# Mutating a nanobody against a cobyric acid synthase domain

The target was the cobBQ-type GATase domain of cobyric acid synthase from Mycobacterium sp.: GLRVAAVRLPRISNSTDIEALACEPGVTVRWVTDPADVADADVVVLPGTKATVADLQWLRTAGLAEPIAAHAGAGRPLLGICGGFQMLCRHIDDAVESRAGRVDGLGLLDADIAFAAEKTLRHRTTPLQGYEIHHGQVTRCAADDWAGIGVRRDAVYGTHWHGLFDNDGF

The starting nanobody (VHH) was: QWQLVESGGGLVQAGGSLRLSCTASGFTVSNNGMGWYRQTAGNEREWVAFINKGGSTNYADSVKGRFTISRDNAKNTVYLQMNSLKPEDTAVYYCAAADYEEPTLSWGQGTPVTVSS

Computed backbone of the complex, before any changes:
Amino acid sequence: GLRVAAVRLPRISNSTDIEALACEPGVTVRWVTDPADVADADVVVLPGTKATVADLQWLRTAGLAEPIAAHAGAGRPLLGICGGFQMLCRHIDDAVESRAGRVDGLGLLDADIAFAAEKTLRHRTTPLQGYEIHHGQVTRCAADDWAGIGVRRDAVYGTHWHGLFDNDGF
Amino acid sequence: QWQLVESGGGLVQAGGSLRLSCTASGFTVSNNGMGWYRQTAGNEREWVAFINKGGSTNYADSVKGRFTISRDNAKNTVYLQMNSLKPEDTAVYYCAAADYEEPTLSWGQGTPVTVSS
């Protein structure tokens, strides 16, 4: 089956997307914090977080940035959801969430994020159904479109949509 | 409770050197991710260097070749050797530890470093 490593960030905001994935036949999801546990995964997922900048600091200090980058560099799928997507971008300007100012993301997607005071909340219906709830806005993007729901670069994918794994065709 | 105590900061002339120390209590530095950050007034904490559980190190581009992170497991201490210091290295330096079992990030109180031109 497909082995998914979901990074267990300190302040995960919405685990339901990962729980939906774990319900799929042939999919095994492991929550991981140790860099060694990333190396044997087929797919790595960065979930949403209540504190994007603070959890990015944890992720780096834990030593996870290097094996995540190696995973992506080997062409293996890497998915960031909401705060996890924002971590994959080049720059994060956070005047709202942590008020930390501008920080460097992991730089695996060529996009920039700024947090707006006004939250985005939208129901989205295309061939897929989902919703967005987030302060982060993409302010610059040189990454490719991902099926109208997010962005991609090679095997690295980012989206602000939640509920995608509840879709039967997804 | 995890505690981190930094020392070794101070005033130094440009081109000089300092060694920062971070002594840990309540946990073992070799079992966890350890790092140094720095912060100037009005800005976010900026990563400087990391040493992971396995001993691999990584550095921010702005300090690569000048700064060295290391640890002494017998003393439960992490060091930052800072050479060829520049005025832009002026900051409060923080030690940080990442807990793998209960994912949290613990911080020290900080040690100020001032590099005069």

The site centred on the target's helical residues Q57, W58, R60, T61, A62 and E66, flanked by its loop residues R8, L9, P10 and T33. The nanobody initially met the helical part with its framework and CDR2, while CDR3 reached across target W58 to the loops.

All structures and binding effects described here were computed, not measured. Numbering is sequential along each chain rather than by an antibody scheme, and residues not marked as the target's belong to the nanobody. Each trial started from the best design so far, the parent sequence.

## 1. M34H+G35Y

M34H+G35Y, in CDR1, was predicted to impair binding severely. M34 and G35 had only grazed target T61, and the mutant could not be placed reliably. There may have been no room for tyrosine at the glycine position, but neither mutation was tested alone.

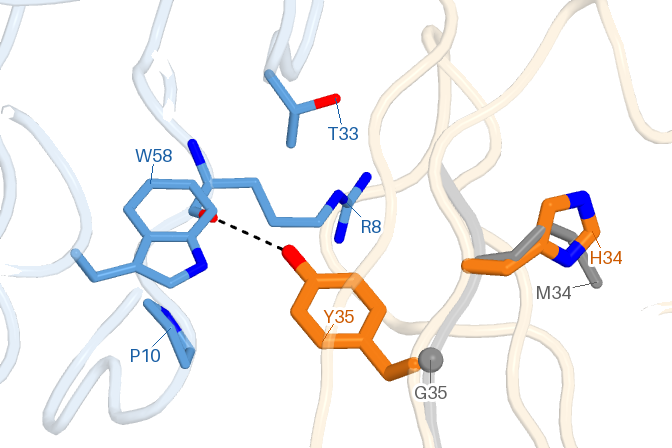
M34H+G35Y near target R8, P10, T33 and W58, with the parent overlaid on the new pose, old side chains gray, new ones orange and target residues blue. Here and below, any dashes link polar atoms that lie close in one sampled model; the discussion ignores those that don't recur across predictions.

## 2. T28S+M34L+L105I

T28S+M34L+L105I was predicted to be harmless but offered no gain, so the parent sequence stayed. Position 28 made no lasting contact either way, and L34 brushed target T61 as methionine had. In CDR3, I105 kept leucine's contacts with target Q57 and W58 but lost target T61. Framework E44 gained hydrogen bonds to the target backbone, possibly offsetting lost packing.

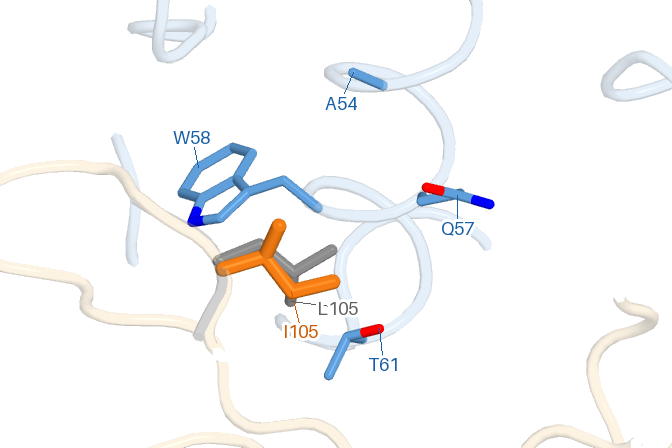
L105I beside target A54, Q57, W58 and T61.

## 3. N58Y+P103V

N58Y+P103V gave a predicted loss. In CDR2, N58 had hydrogen-bonded to target E66, while P103 in CDR3 had rested against target R8, P10, T33 and W58. No dependable model of the mutant complex emerged, leaving the responsible mutation unclear.

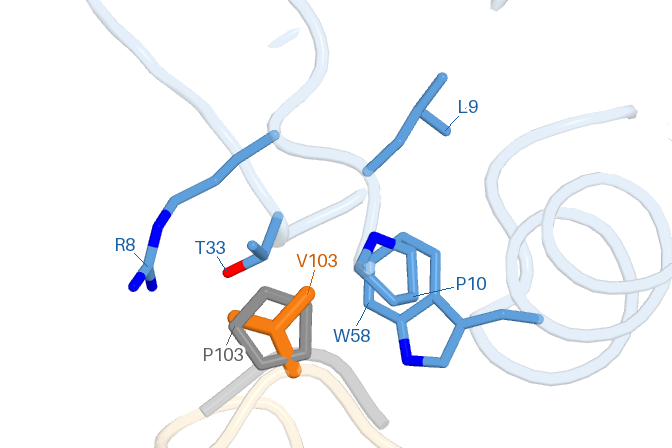
P103V among target R8, L9, P10, T33 and W58.

## 4. G33L+T104I

G33L+T104I was expected to hurt badly. G33 had lightly touched target T61 and A62, and the backbone of T104 had hydrogen-bonded to target W58. The mutant's placement was uncertain. Since isoleucine can make the same backbone bond, crowding by L33 seemed the likelier cause, though this was unproven.

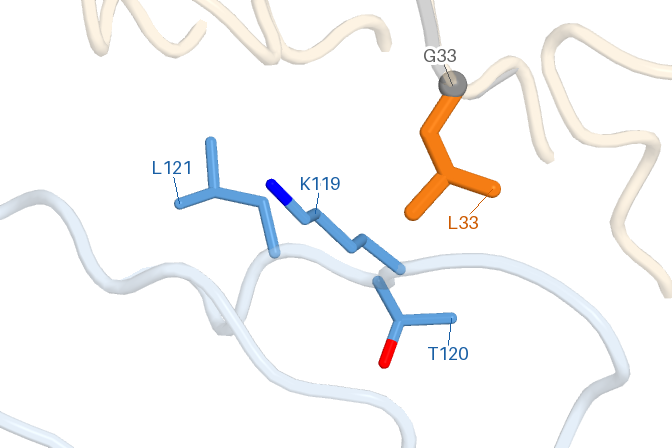
G33L with target K119, T120 and L121, the parent overlaid on the new pose.

## 5. E101D+P103V

E101D+P103V was predicted to be harmful, with some doubt, and was dropped. The backbone of E101 had hydrogen-bonded to target R8, which D101 scarcely reached. V103 kept target R8, P10 and W58 but lost target T33. The bond from the D99 backbone to target W58 also disappeared, suggesting a less well seated CDR3.

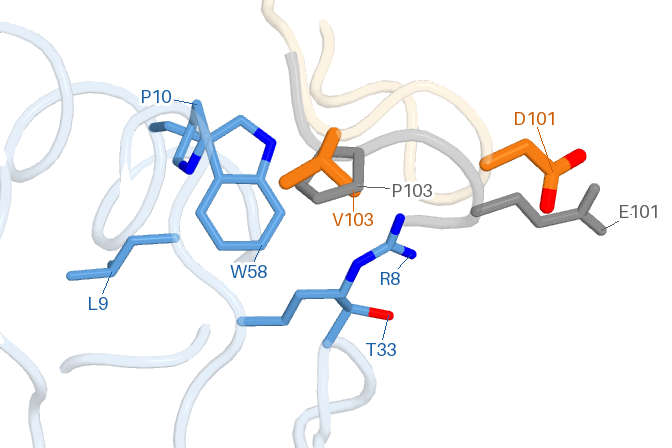
E101D+P103V beside target R8, L9, P10, T33 and W58.

## 6. G33Y+A97L+A98F

G33Y+A97L+A98F brought a large predicted loss. A98 had nestled against target W58, T61 and A62, with G33 and A97 also near target T61. The mutant had no convincing binding mode. All three replacements added bulk, plausibly holding the nanobody away from a helix that small residues had let it approach.

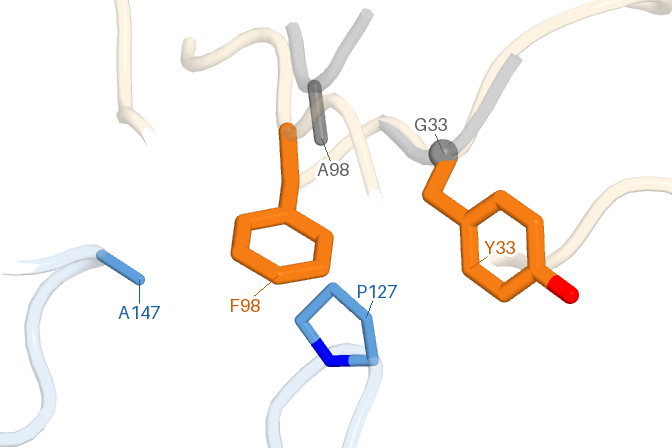
G33Y+A98F with target P127 and A147, the parent overlaid on the new pose.

## 7. P103V

P103V alone was predicted to be tolerated, without enough benefit to be kept. Valine, another compact nonpolar residue, preserved proline's contacts and added target L9. This pointed to N58Y in trial 3 and, more tentatively, E101D in trial 5 as the liabilities, alone or in combination with valine.

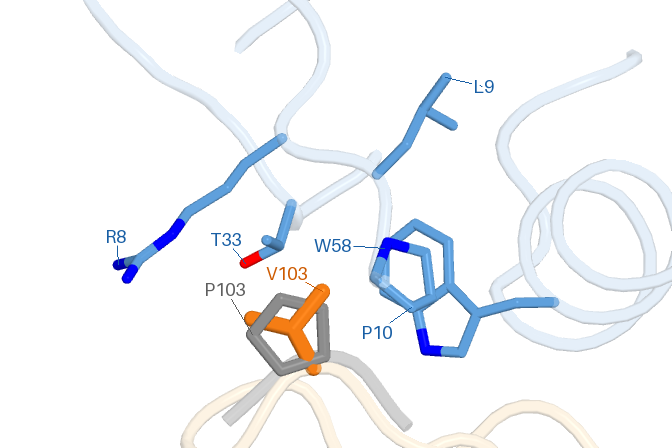
P103V against target R8, L9, P10, T33 and W58.

## 8. M34L+G54D+N58Y

M34L+G54D+N58Y was predicted to be very damaging, and the complex could not be modelled reliably. M34L had been tolerated in trial 2, whereas N58Y again removed the asparagine bonded to target E66. G54 had made no stable contact, but aspartate there might have strained CDR2.

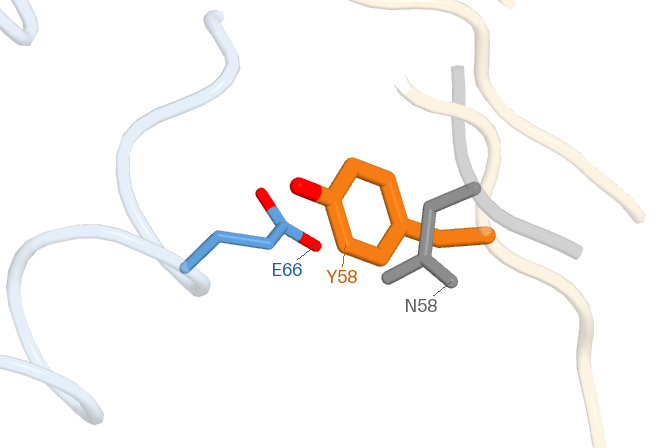
N58Y with target E66.

## 9. F50L+Y100A

F50L+Y100A was predicted to improve binding greatly and became the parent sequence. In CDR2, L50 kept phenylalanine's contact with target R60 but not with target T61. In CDR3, A100 retained the backbone hydrogen bond to target T33, giving up tyrosine's packing against target T33, P35 and A62 and its bond to the target A62 backbone.

The R45 backbone gained a hydrogen bond to target Q57, but the contacts, mostly losses, did not explain so large a gain. Removing an aromatic ring may have eased the fit, though neither mutation could be credited separately.

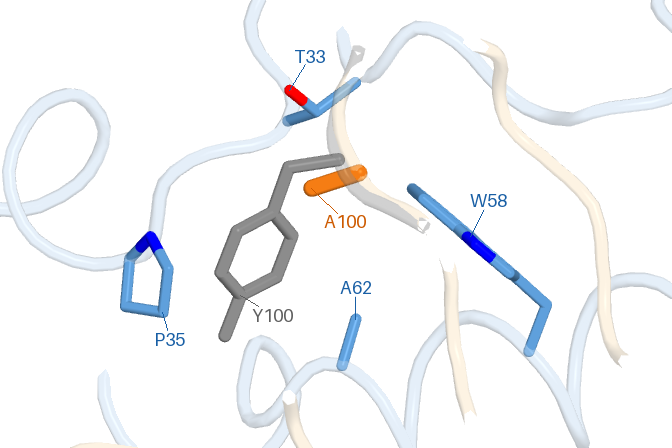
Y100A beside target T33, P35, W58 and A62.

## 10. N52S+N58Y+P103V

N52S+N58Y+P103V produced a predicted gain and was carried forward. N52 had only skimmed target G63 and E66, whereas the smaller S52 lay against target T61 and hydrogen-bonded to target E66. Y58 left that glutamate for target R60, whose long side chain suits an aromatic neighbour, and V103 added target L9.

The nanobody shifted: framework Y37 lost its bonds to target Q57 and T61, W47 and L50 met target Q57, and K53 formed a backbone-to-backbone hydrogen bond with target T61. Serine may have freed position 58 for tyrosine by taking over the bond to target E66.

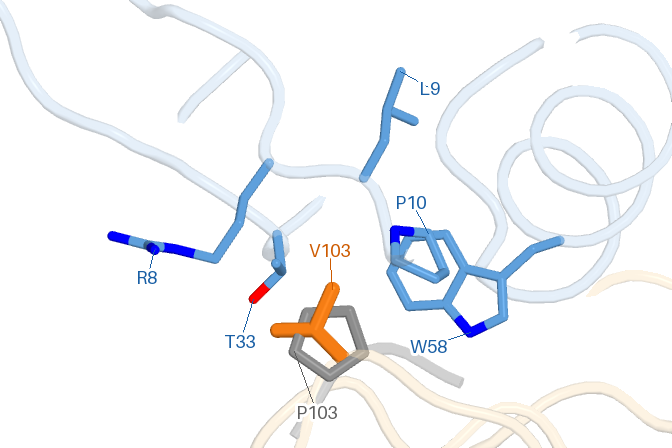
P103V next to target R8, L9, P10, T33 and W58.

## 11. Y58N

The reversion Y58N was predicted to impair binding, so tyrosine stayed. Asparagine lost the packing against target R60 and made only marginal contact with target E66. The nanobody shifted again, recovering the Y37 contacts but losing the bond from S52 to target E66. Tyrosine, a suspect in the starting background, was thus favored in this one.

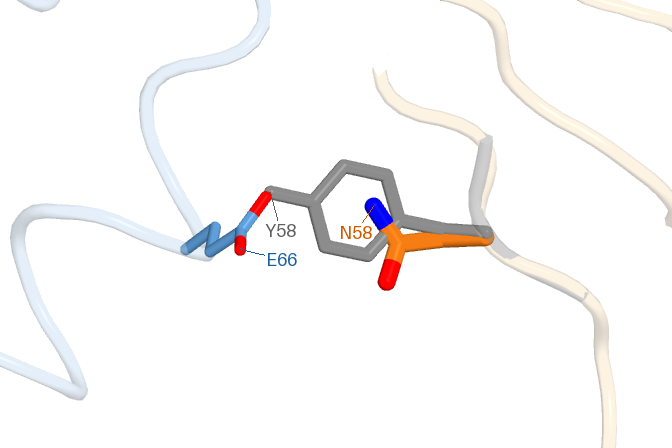
Y58N with target E66, the parent overlaid on the new pose.

## 12. M34N+S52G+V103P

For M34N+S52G+V103P, the prediction was a heavy loss, with no trustworthy placement. Glycine removed the S52 hydroxyl, a natural partner for the target E66 carboxylate. That seemed a likelier cause than restoring proline, which had matched valine in trial 7, but M34N could also have contributed.

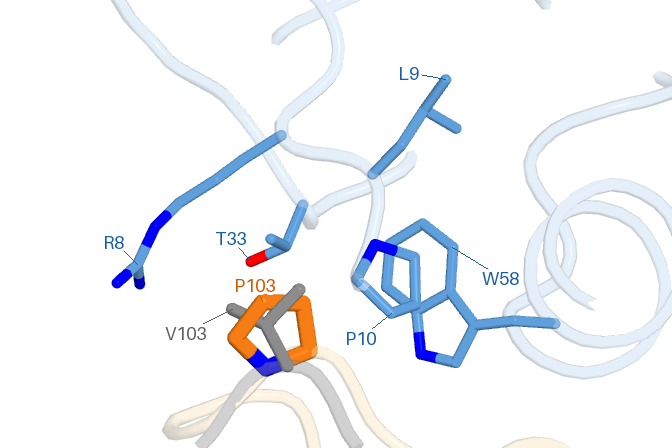
V103P among target R8, L9, P10, T33 and W58.

## 13. D99W

D99W was predicted to be strongly harmful on its own. D99 had made only glancing contact with target W58, and the mutant had no well-defined pose, so the contacts offered no explanation. A bulky indole may have distorted CDR3.

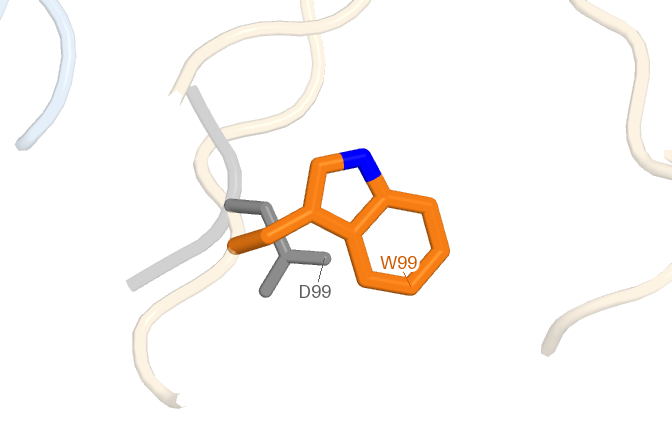
D99W, with no target residue close enough to be drawn.

## 14. M34T

M34T was expected to help slightly and was kept. Threonine, like methionine, only brushed target T61, so the contacts did not account for the difference.

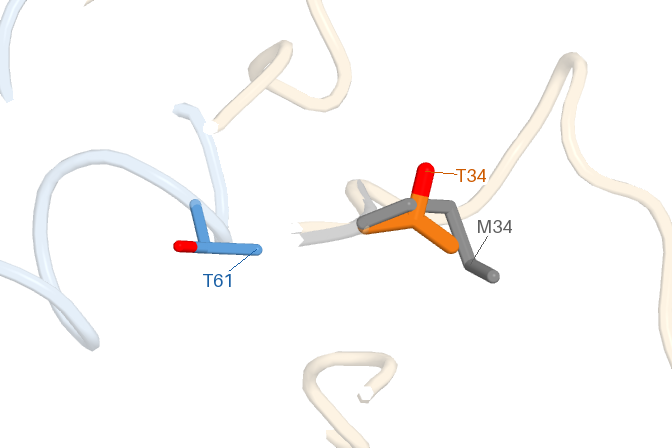
M34T near target T61.

## The final design

The best design carried M34T+F50L+N52S+N58Y+Y100A+P103V, had a confidently modelled interface, and was predicted to bind far better than the start: QWQLVESGGGLVQAGGSLRLSCTASGFTVSNNGTGWYRQTAGNEREWVALISKGGSTYYADSVKGRFTISRDNAKNTVYLQMNSLKPEDTAVYYCAAADAEEVTLSWGQGTPVTVSS

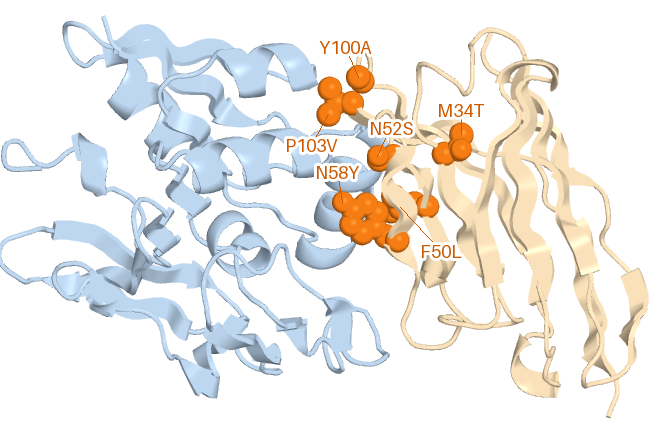
The final complex, with the target pale blue, the nanobody pale orange and side chains that differ from the start as orange spheres.

## What this target wants from a binder

The predictions favored compact nonpolar side chains around target W58: alanine at 98, leucine at 105 and valine at 103, where proline had served equally in the starting design. Backbone hydrogen bonds tied A100 to target T33 and T104 to target W58. Leucine at 50 and alanine at 100, as a pair, were much preferred to the original aromatics.

Along the helical face, the models favored W47 and L50 against target Q57, small hydroxyl residues at 52 and 56 bonding to target E66, and the K53 backbone bonding to target T61. In that setting, they preferred tyrosine at 58 against target R60. Framework K64 formed a salt bridge with target D104, although D61 placed a like charge nearby.

The predictions argued against tryptophan at 99 and, from combined mutations only, against bulk at 33, 35, 97 and 98, glycine at 52 and perhaps aspartate at 101. They also suggested replacing N58 only when another residue could take over its bond to target E66.